The starting design is an 83-residue minibinder with three helices, and the model cannot settle on where it sits against its target, a histidine phosphatase family protein from Rhodobacterales.

Target: MEKKQAQDLIARLSYIRPDGAYSSPYLRALDTIRPFCDSAGLDIQTDPDLAERQLKPFDLWLPFDELIHHLRLSFENWDYKMEGGEPLNDTQRRALRGLRKIAQSNFERPIVAAHGNLIATVLGAIDPDFGFEQWRAMKNPHLYALSYQQDQLRGFEDIG

Starting design: MKEKKLAYIEALTKSLIFNLEINGDKKGEIESDEEYKEIMIKHFEKNYDKFKDIFEEFGMTIEEVKEIIKKLFDKFMKEGLIF

This is the structural model for those sequences.
Amino acid sequence: MEKKQAQDLIARLSYIRPDGAYSSPYLRALDTIRPFCDSAGLDIQTDPDLAERQLKPFDLWLPFDELIHHLRLSFENWDYKMEGGEPLNDTQRRALRGLRKIAQSNFERPIVAAHGNLIATVLGAIDPDFGFEQWRAMKNPHLYALSYQQDQLRGFEDIG
Amino acid sequence: MKEKKLAYIEALTKSLIFNLEINGDKKGEIESDEEYKEIMIKHFEKNYDKFKDIFEEFGMTIEEVKEIIKKLFDKFMKEGLIF
């Protein structure tokens, strides 16, 4: 799984020709783009603003149906949170802050490795219909192109 | 009945993986699939009381279930099952 998906991702990223790289500090996000970045000679800059939405405390295990229930509630009301968790509105606020810093960089085509809920909050800022079903349908990995104009997020394209 | 036992363990394994994927990994502690698998098994062990009656009805020991979970983890990581 991971080796073959990483090789496919390398080919797709090589076609895009990114000139900068950013990532969530979490290992699984770093590892998504590290093979490409190593081959392209790009340094990966981490930003805690890009970390995944924390749904629940790290040590709490919940049955799958309960996790899905809380995720549905989150997309129905973006202020919803479990005790020890983060609401989607807070995730969106920090995600947009992190992306704005990247948009203000000197890079022309930076790549950003992040996570499903975080990405969904960014896309939801553009498309209010981007919710639970759209988040659940994301592939791993899934590429989106964001369009910025004068430091303002203008749109996105689902690249697949 | 064997199909139902396996289907249940399969759903449980996906749930264990999903719990870790959604926000459960810690920086600097997960360096390999083997380490990830061991963390998943520890989560199962901590929560075994929730499954004990079901697996006793299946006639399975916790160790038998853990071995099946480990094999299913390896299968899912190879096949690219995602959530």

Every structure and binding effect here is a prediction, and none is an experimental finding.

## Trial 1: K26Q and F51Y

Per the model, K26Q in a loop and F51Y in helix 2 move binding neither up nor down. Removing a charge and adding a hydroxyl leave the binder's placement uncertain, and the starting design remains the current lead.

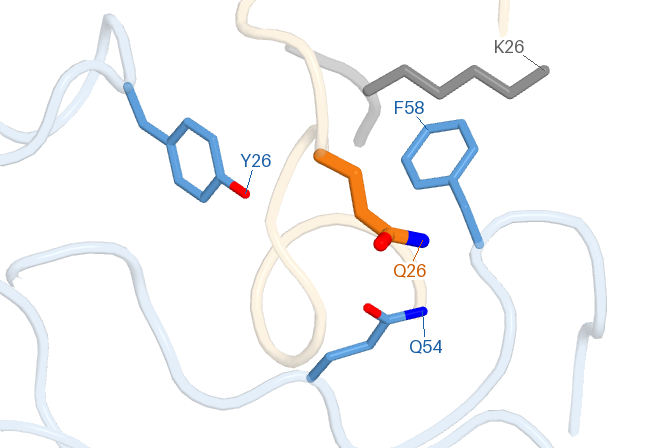
K26Q near target Tyr26, Gln54 and Phe58, with the old side chain in gray, the new one in orange and target residues in blue. Each close-up shows one of several predicted models, with close polar atoms joined by dashes; only those that persist from model to model count as bonds in the text.

## Trial 2: K50I and F76I

Swap in K50I and F76I, in helices 2 and 3, and the binder is predicted to bind much like the current lead. The two greasy, branched side chains bring no reliable pose, and neither is kept.

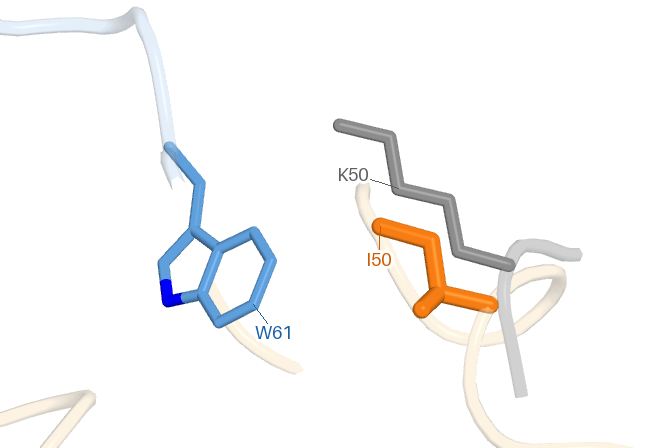
K50I beside target Trp61.

## Trial 3: N47Y and I82F

The N47Y and I82F edits seem to do little for predicted binding. Aromatic rings in helix 2 and the tail offer more surface to bury, but the binder still finds no definite seat, so both are dropped.

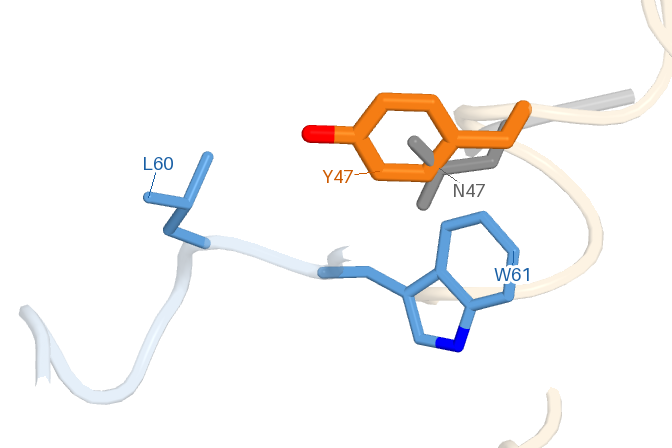
N47Y beside target Leu60 and Trp61.

## Trial 4: N23D and G24R

For the N23D and G24R variant, predicted binding strength shrinks. The pair puts charges where helix 1 ends and removes a flexible glycine. With neither version reliably placed, contacts cannot explain the decline, and the current lead stands.

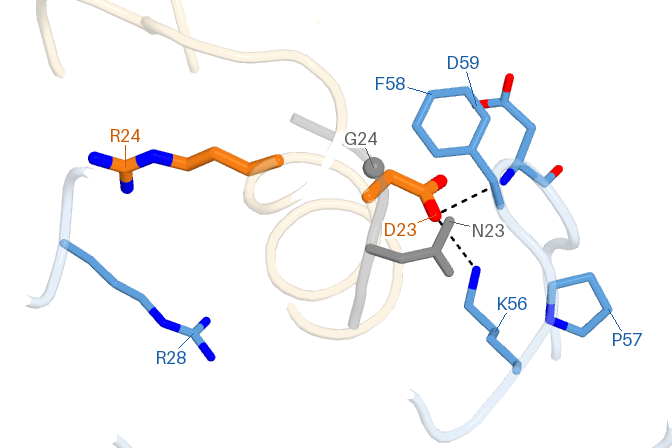
N23D and G24R with target Arg28 and Lys56 through Asp59.

## Trial 5: S15N

What S15N does, basically, is boost predicted binding. The binder now has a credible pose, with Asn15 in helix 1 resting against target Trp61, Pro63 and Phe64 and hydrogen bonding to the backbone of Leu62 and Phe64.

An amide reaches farther than serine's hydroxyl and can donate and accept hydrogen bonds through separate atoms, which plausibly suits this loop's exposed backbone. This becomes the current lead.

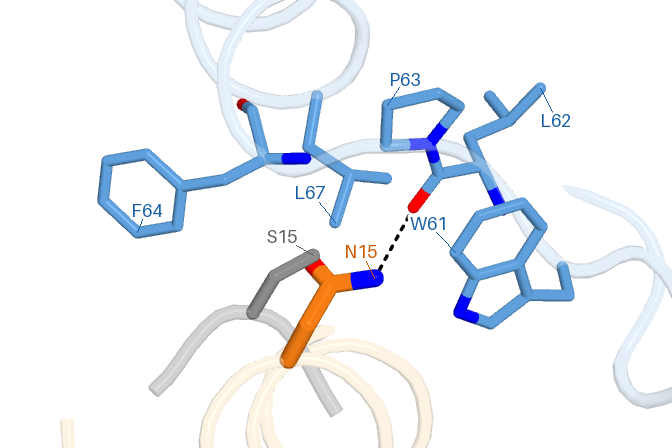
S15N with target Trp61 through Phe64 and Leu67.

## Trial 6: D25F and I30F

With D25F and I30F, both in the loop after helix 1, modelled binding stays about level. Asp25 lay against target Tyr26 with a backbone hydrogen bond, whereas Phe25 only grazes Tyr26 and Arg28. Position 30 goes from brushing target Leu27 to leaning on Phe58, and binder Asn19 gains a backbone hydrogen bond to Lys56. Gains and losses may cancel, and neither edit stays.

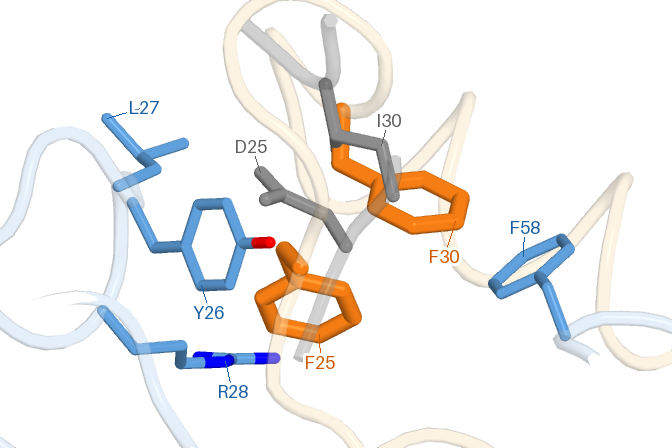
D25F and I30F with target Tyr26, Leu27, Arg28 and Phe58.

## Trial 7: K26L and E31D

Put K26L and E31D into the same loop and expected binding is about unchanged. Binder Lys26 lay against target Phe58, while leucine only skims target Tyr26. Position 31 gives up a faint touch on target Leu27, and binder Ile39 also leaves Phe58. These contacts appear dispensable here, and the current lead holds.

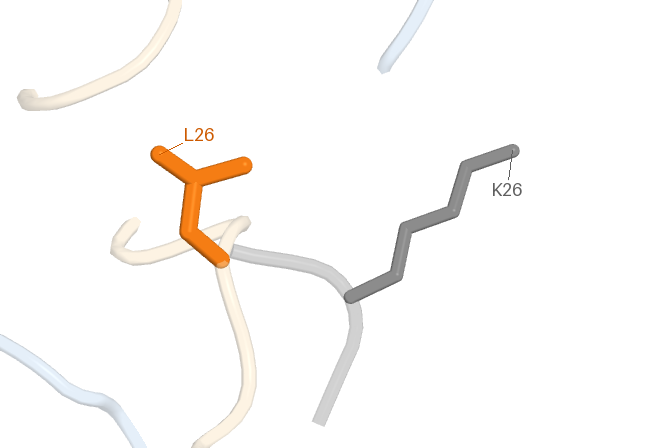
K26L, with the old binder overlaid on the new pose and no target residue close enough to draw.

## Trial 8: N19W and D33E

The N19W and D33E edits seem to hurt predicted binding badly, and the pose becomes uncertain. Asn19 in helix 1 had nestled against target Lys56 and Trp61, hydrogen bonding to Lys56 and the Leu62 backbone. Asp33 in helix 2 merely brushed Leu27. Replacing a small, well-connected amide with a large ring is the likelier cause, though the pairing prevents proof. Both are discarded.

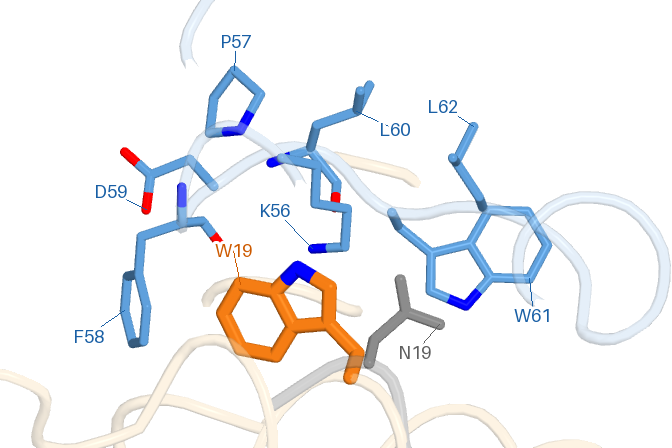
N19W overlaid on the earlier pose, with target Lys56 through Leu62.

## Trial 9: N15S and D25Y

For the N15S and D25Y variant, computed binding weakens. The defined pose disappears, taking with it Asn15's bonds to the target backbone and Asp25's contact with target Tyr26. Since position 25 has already tolerated a ring, the return to serine is the main suspect. The current lead keeps Asn15.

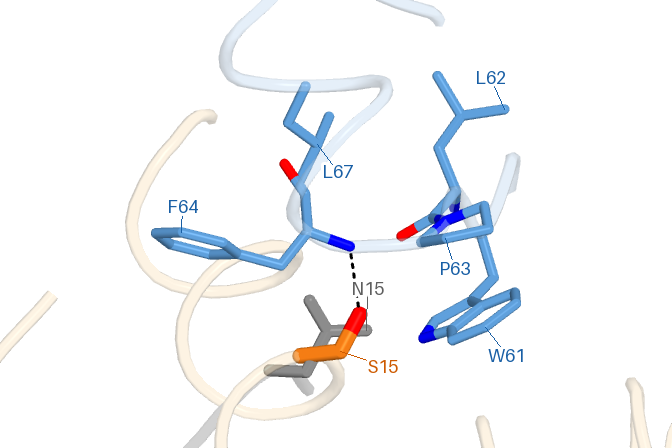
N15S with target Trp61 through Phe64 and Leu67.

## Trial 10: H43F

What H43F does is strengthen modelled binding. His43 in helix 2 touched target Asp59 and hydrogen bonded to its backbone. Phenylalanine gives up that bond but spreads across Asp59, Leu60 and Trp61, and a nonpolar ring probably suits the leucine and tryptophan better. Meanwhile binder Asn15 lets go of target Phe64 and gains a hydrogen bond to Trp61. The edit joins the current lead.

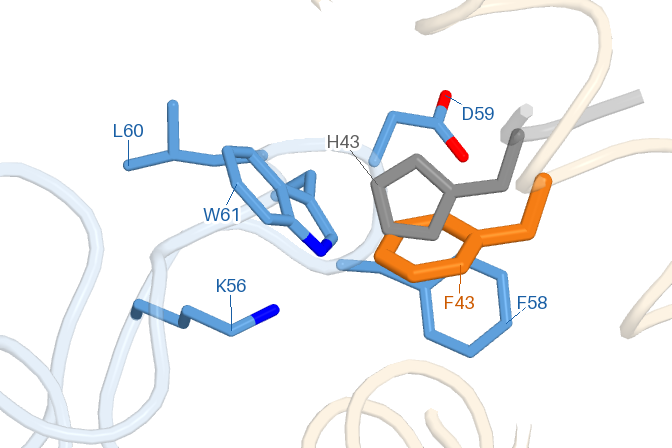
H43F with target Lys56 and Phe58 through Trp61.

## Trial 11: I22V and N23G

Per the model, I22V and N23G at the end of helix 1 move binding upward. Val22 keeps isoleucine's contacts with target Leu55 and Leu67, adds Lys56, and forms backbone-to-backbone hydrogen bonds with Leu55 and Lys56. Asn23 had bonded to that same stretch of backbone, whereas Gly23 uses its own backbone to bond to Gln54.

Smaller side chains may let the two chains draw closer. Binder Phe18 gains target Leu71, Gly24 bonds to target Tyr26, and Asp25 forms a salt bridge with Arg28. Binder Glu21 loses its backbone bond to Arg28, and Lys46 its salt bridge to Asp59. Both edits carry forward, with the credit shared.

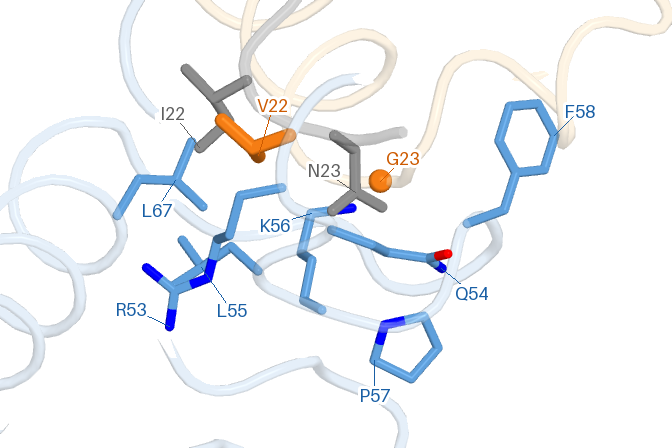
I22V and N23G with target Arg53 through Phe58 and Leu67.

## Trial 12: G23A and S32G

Swap in G23A and S32G and the design ends up a weaker predicted binder. Ala23 meets target Phe58 in place of glycine's bond to Gln54, and binder Val22 loses its Lys56 backbone bond and its Leu67 contact. Loop position 32 just grazes target Leu27 either way. Even a methyl at 23 may disturb the close fit, although the edits were not separated. Neither is kept.

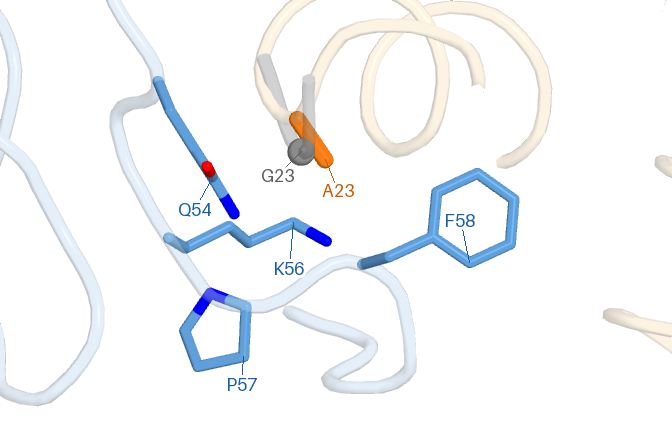
G23A with target Gln54, Lys56, Pro57 and Phe58.

## Trial 13: N19F and I30L

The N19F and I30L edits seem to harm predicted binding severely, leaving no trustworthy pose. Phenylalanine cannot make Asn19's side-chain hydrogen bonds to target Lys56 and the Leu62 backbone. Ile30 had only a glancing contact with Leu27, so suspicion again falls on position 19. The current lead stands.

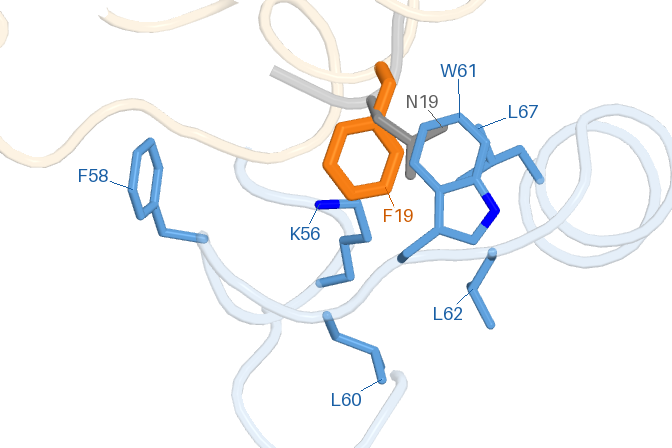
N19F with target Lys56, Phe58, Leu60, Trp61, Leu62 and Leu67.

## Trial 14: N19Q and G28N

For the N19Q and G28N variant, expected binding strength falls sharply. Gln19 still bonds to the target's Leu62 backbone and newly reaches Leu67, but loses one of its hydrogen bonds to Lys56. In the loop, Asn28 touches and bonds to target Tyr26, which glycine hardly reached.

Elsewhere, binder Asn15 loses its bonds to Trp61 and Leu62, and Val22 leaves Leu67. One extra carbon at 19 may push the neighboring anchor out of line, though Asn28 could contribute. Both edits are dropped.

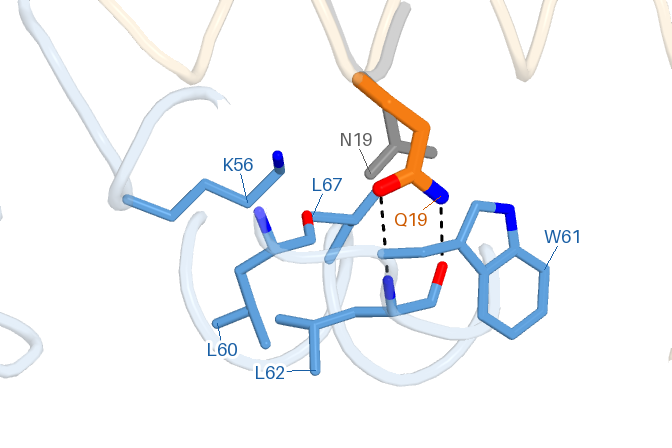
N19Q with target Lys56, Leu60, Trp61, Leu62 and Leu67.

## Trial 15: E21Y and G28A

What E21Y and G28A do together is raise predicted binding. Tyr21 in helix 1 keeps glutamate's contact with target Arg28 and adds a backbone hydrogen bond to it. Aromatic rings often sit well against arginine. Binder Ala28 settles against target Pro25 and Tyr26, where glycine offered almost nothing. Either could explain the gain, which comes despite Val22 losing Leu67, and both enter the current lead.

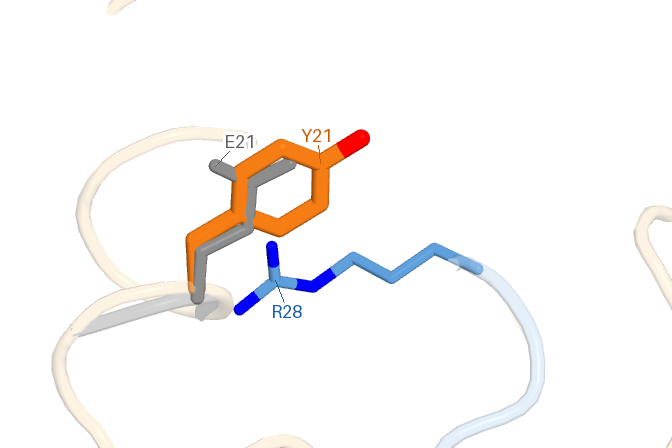
E21Y beside target Arg28.

## Trial 16: D25P

Per the model, D25P sends binding steeply downward. Asp25 lay against target Tyr26 and Arg28, making a salt bridge to the latter, while Pro25 meets Phe58 instead. Binder Gly23 gains a backbone bond to Phe58, but Val22 loses its bond to Lys56 and Lys26 leaves Phe58.

Phenylalanine was tolerated here in an earlier design, so lost charge may be only part of the story. Proline's rigid backbone probably reshapes the loop. Asp25 stays.

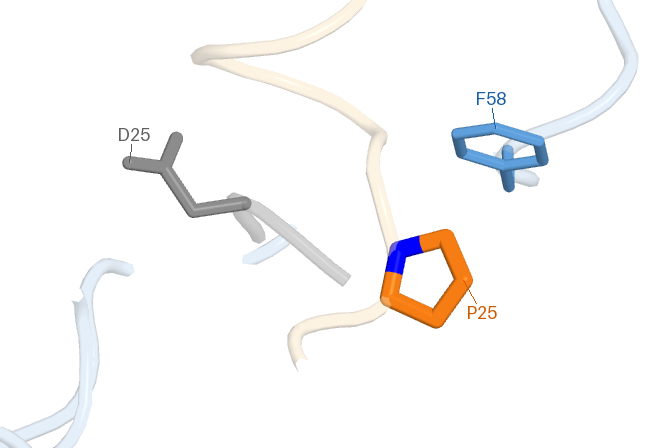
D25P beside target Phe58, with the old binder overlaid on the new pose.

## Trial 17: D33V and L81I

Swap in D33V and L81I and the design becomes a stronger predicted binder. Binder Asp33 sat near target Asp31, two negative charges together, while neutral Val33 lightly touches Leu27 and Asp31. Position 81, in the tail, has no lasting target contact either way, and Ala28 slips off target Tyr26. Relief of repulsion is the likeliest explanation, though it is not isolated. Both edits are kept.

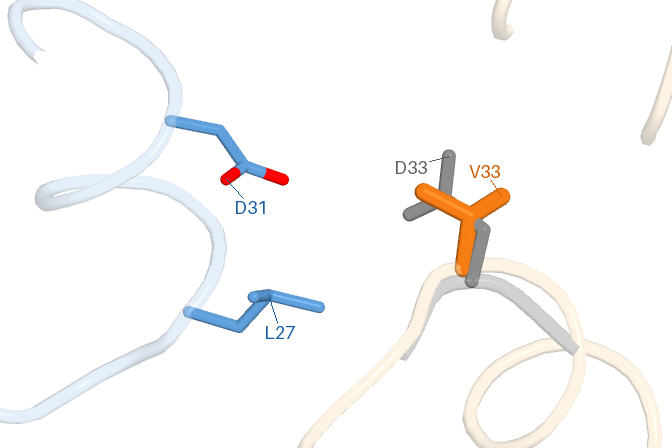
D33V with target Leu27 and Asp31.

## What this target wants

The best design overall carries S15N, E21Y, I22V, N23G, G28A, D33V, H43F and L81I. It has a confidently modelled interface and far better predicted binding than the start.

Final design: MKEKKLAYIEALTKNLIFNLYVGGDKKAEIESVEEYKEIMIKFFEKNYDKFKDIFEEFGMTIEEVKEIIKKLFDKFMKEGIIF

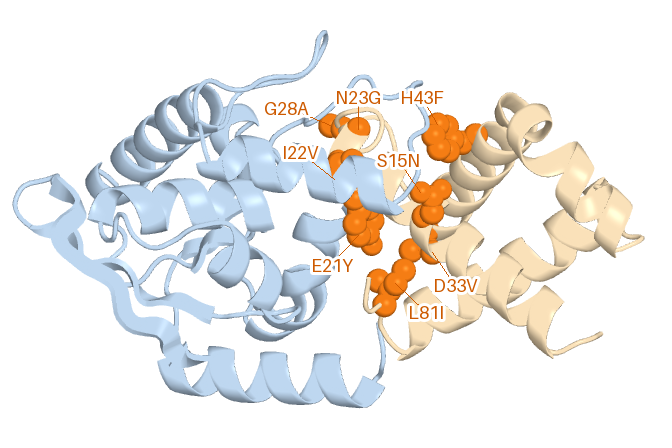
The final complex, with the target in pale blue, the binder in pale orange and changed side chains as orange spheres.

The predictions favor a helix 1 that grips the target loop from Gln54 to Phe64. Asparagines at binder positions 15 and 19 bond to the Leu62 backbone, while small Val22 and Gly23 make backbone bonds with target residues 54 to 56.

Around this polar center, the model favors nonpolar cover. Binder Phe18 lies against target Phe64, Leu67, Ile68 and Leu71, and Phe43 covers Leu60 and Trp61. On the other flank, binder Tyr21 and Asp25 meet target Arg28, Ala28 rests on Pro25, and a neutral residue at 33 appears to suit the nearby Asp31.

The predictions argue against serine at 15 and proline at 25. From paired edits, they also caution against anything larger than asparagine at 19, a side chain at 23, and negative charge at 33.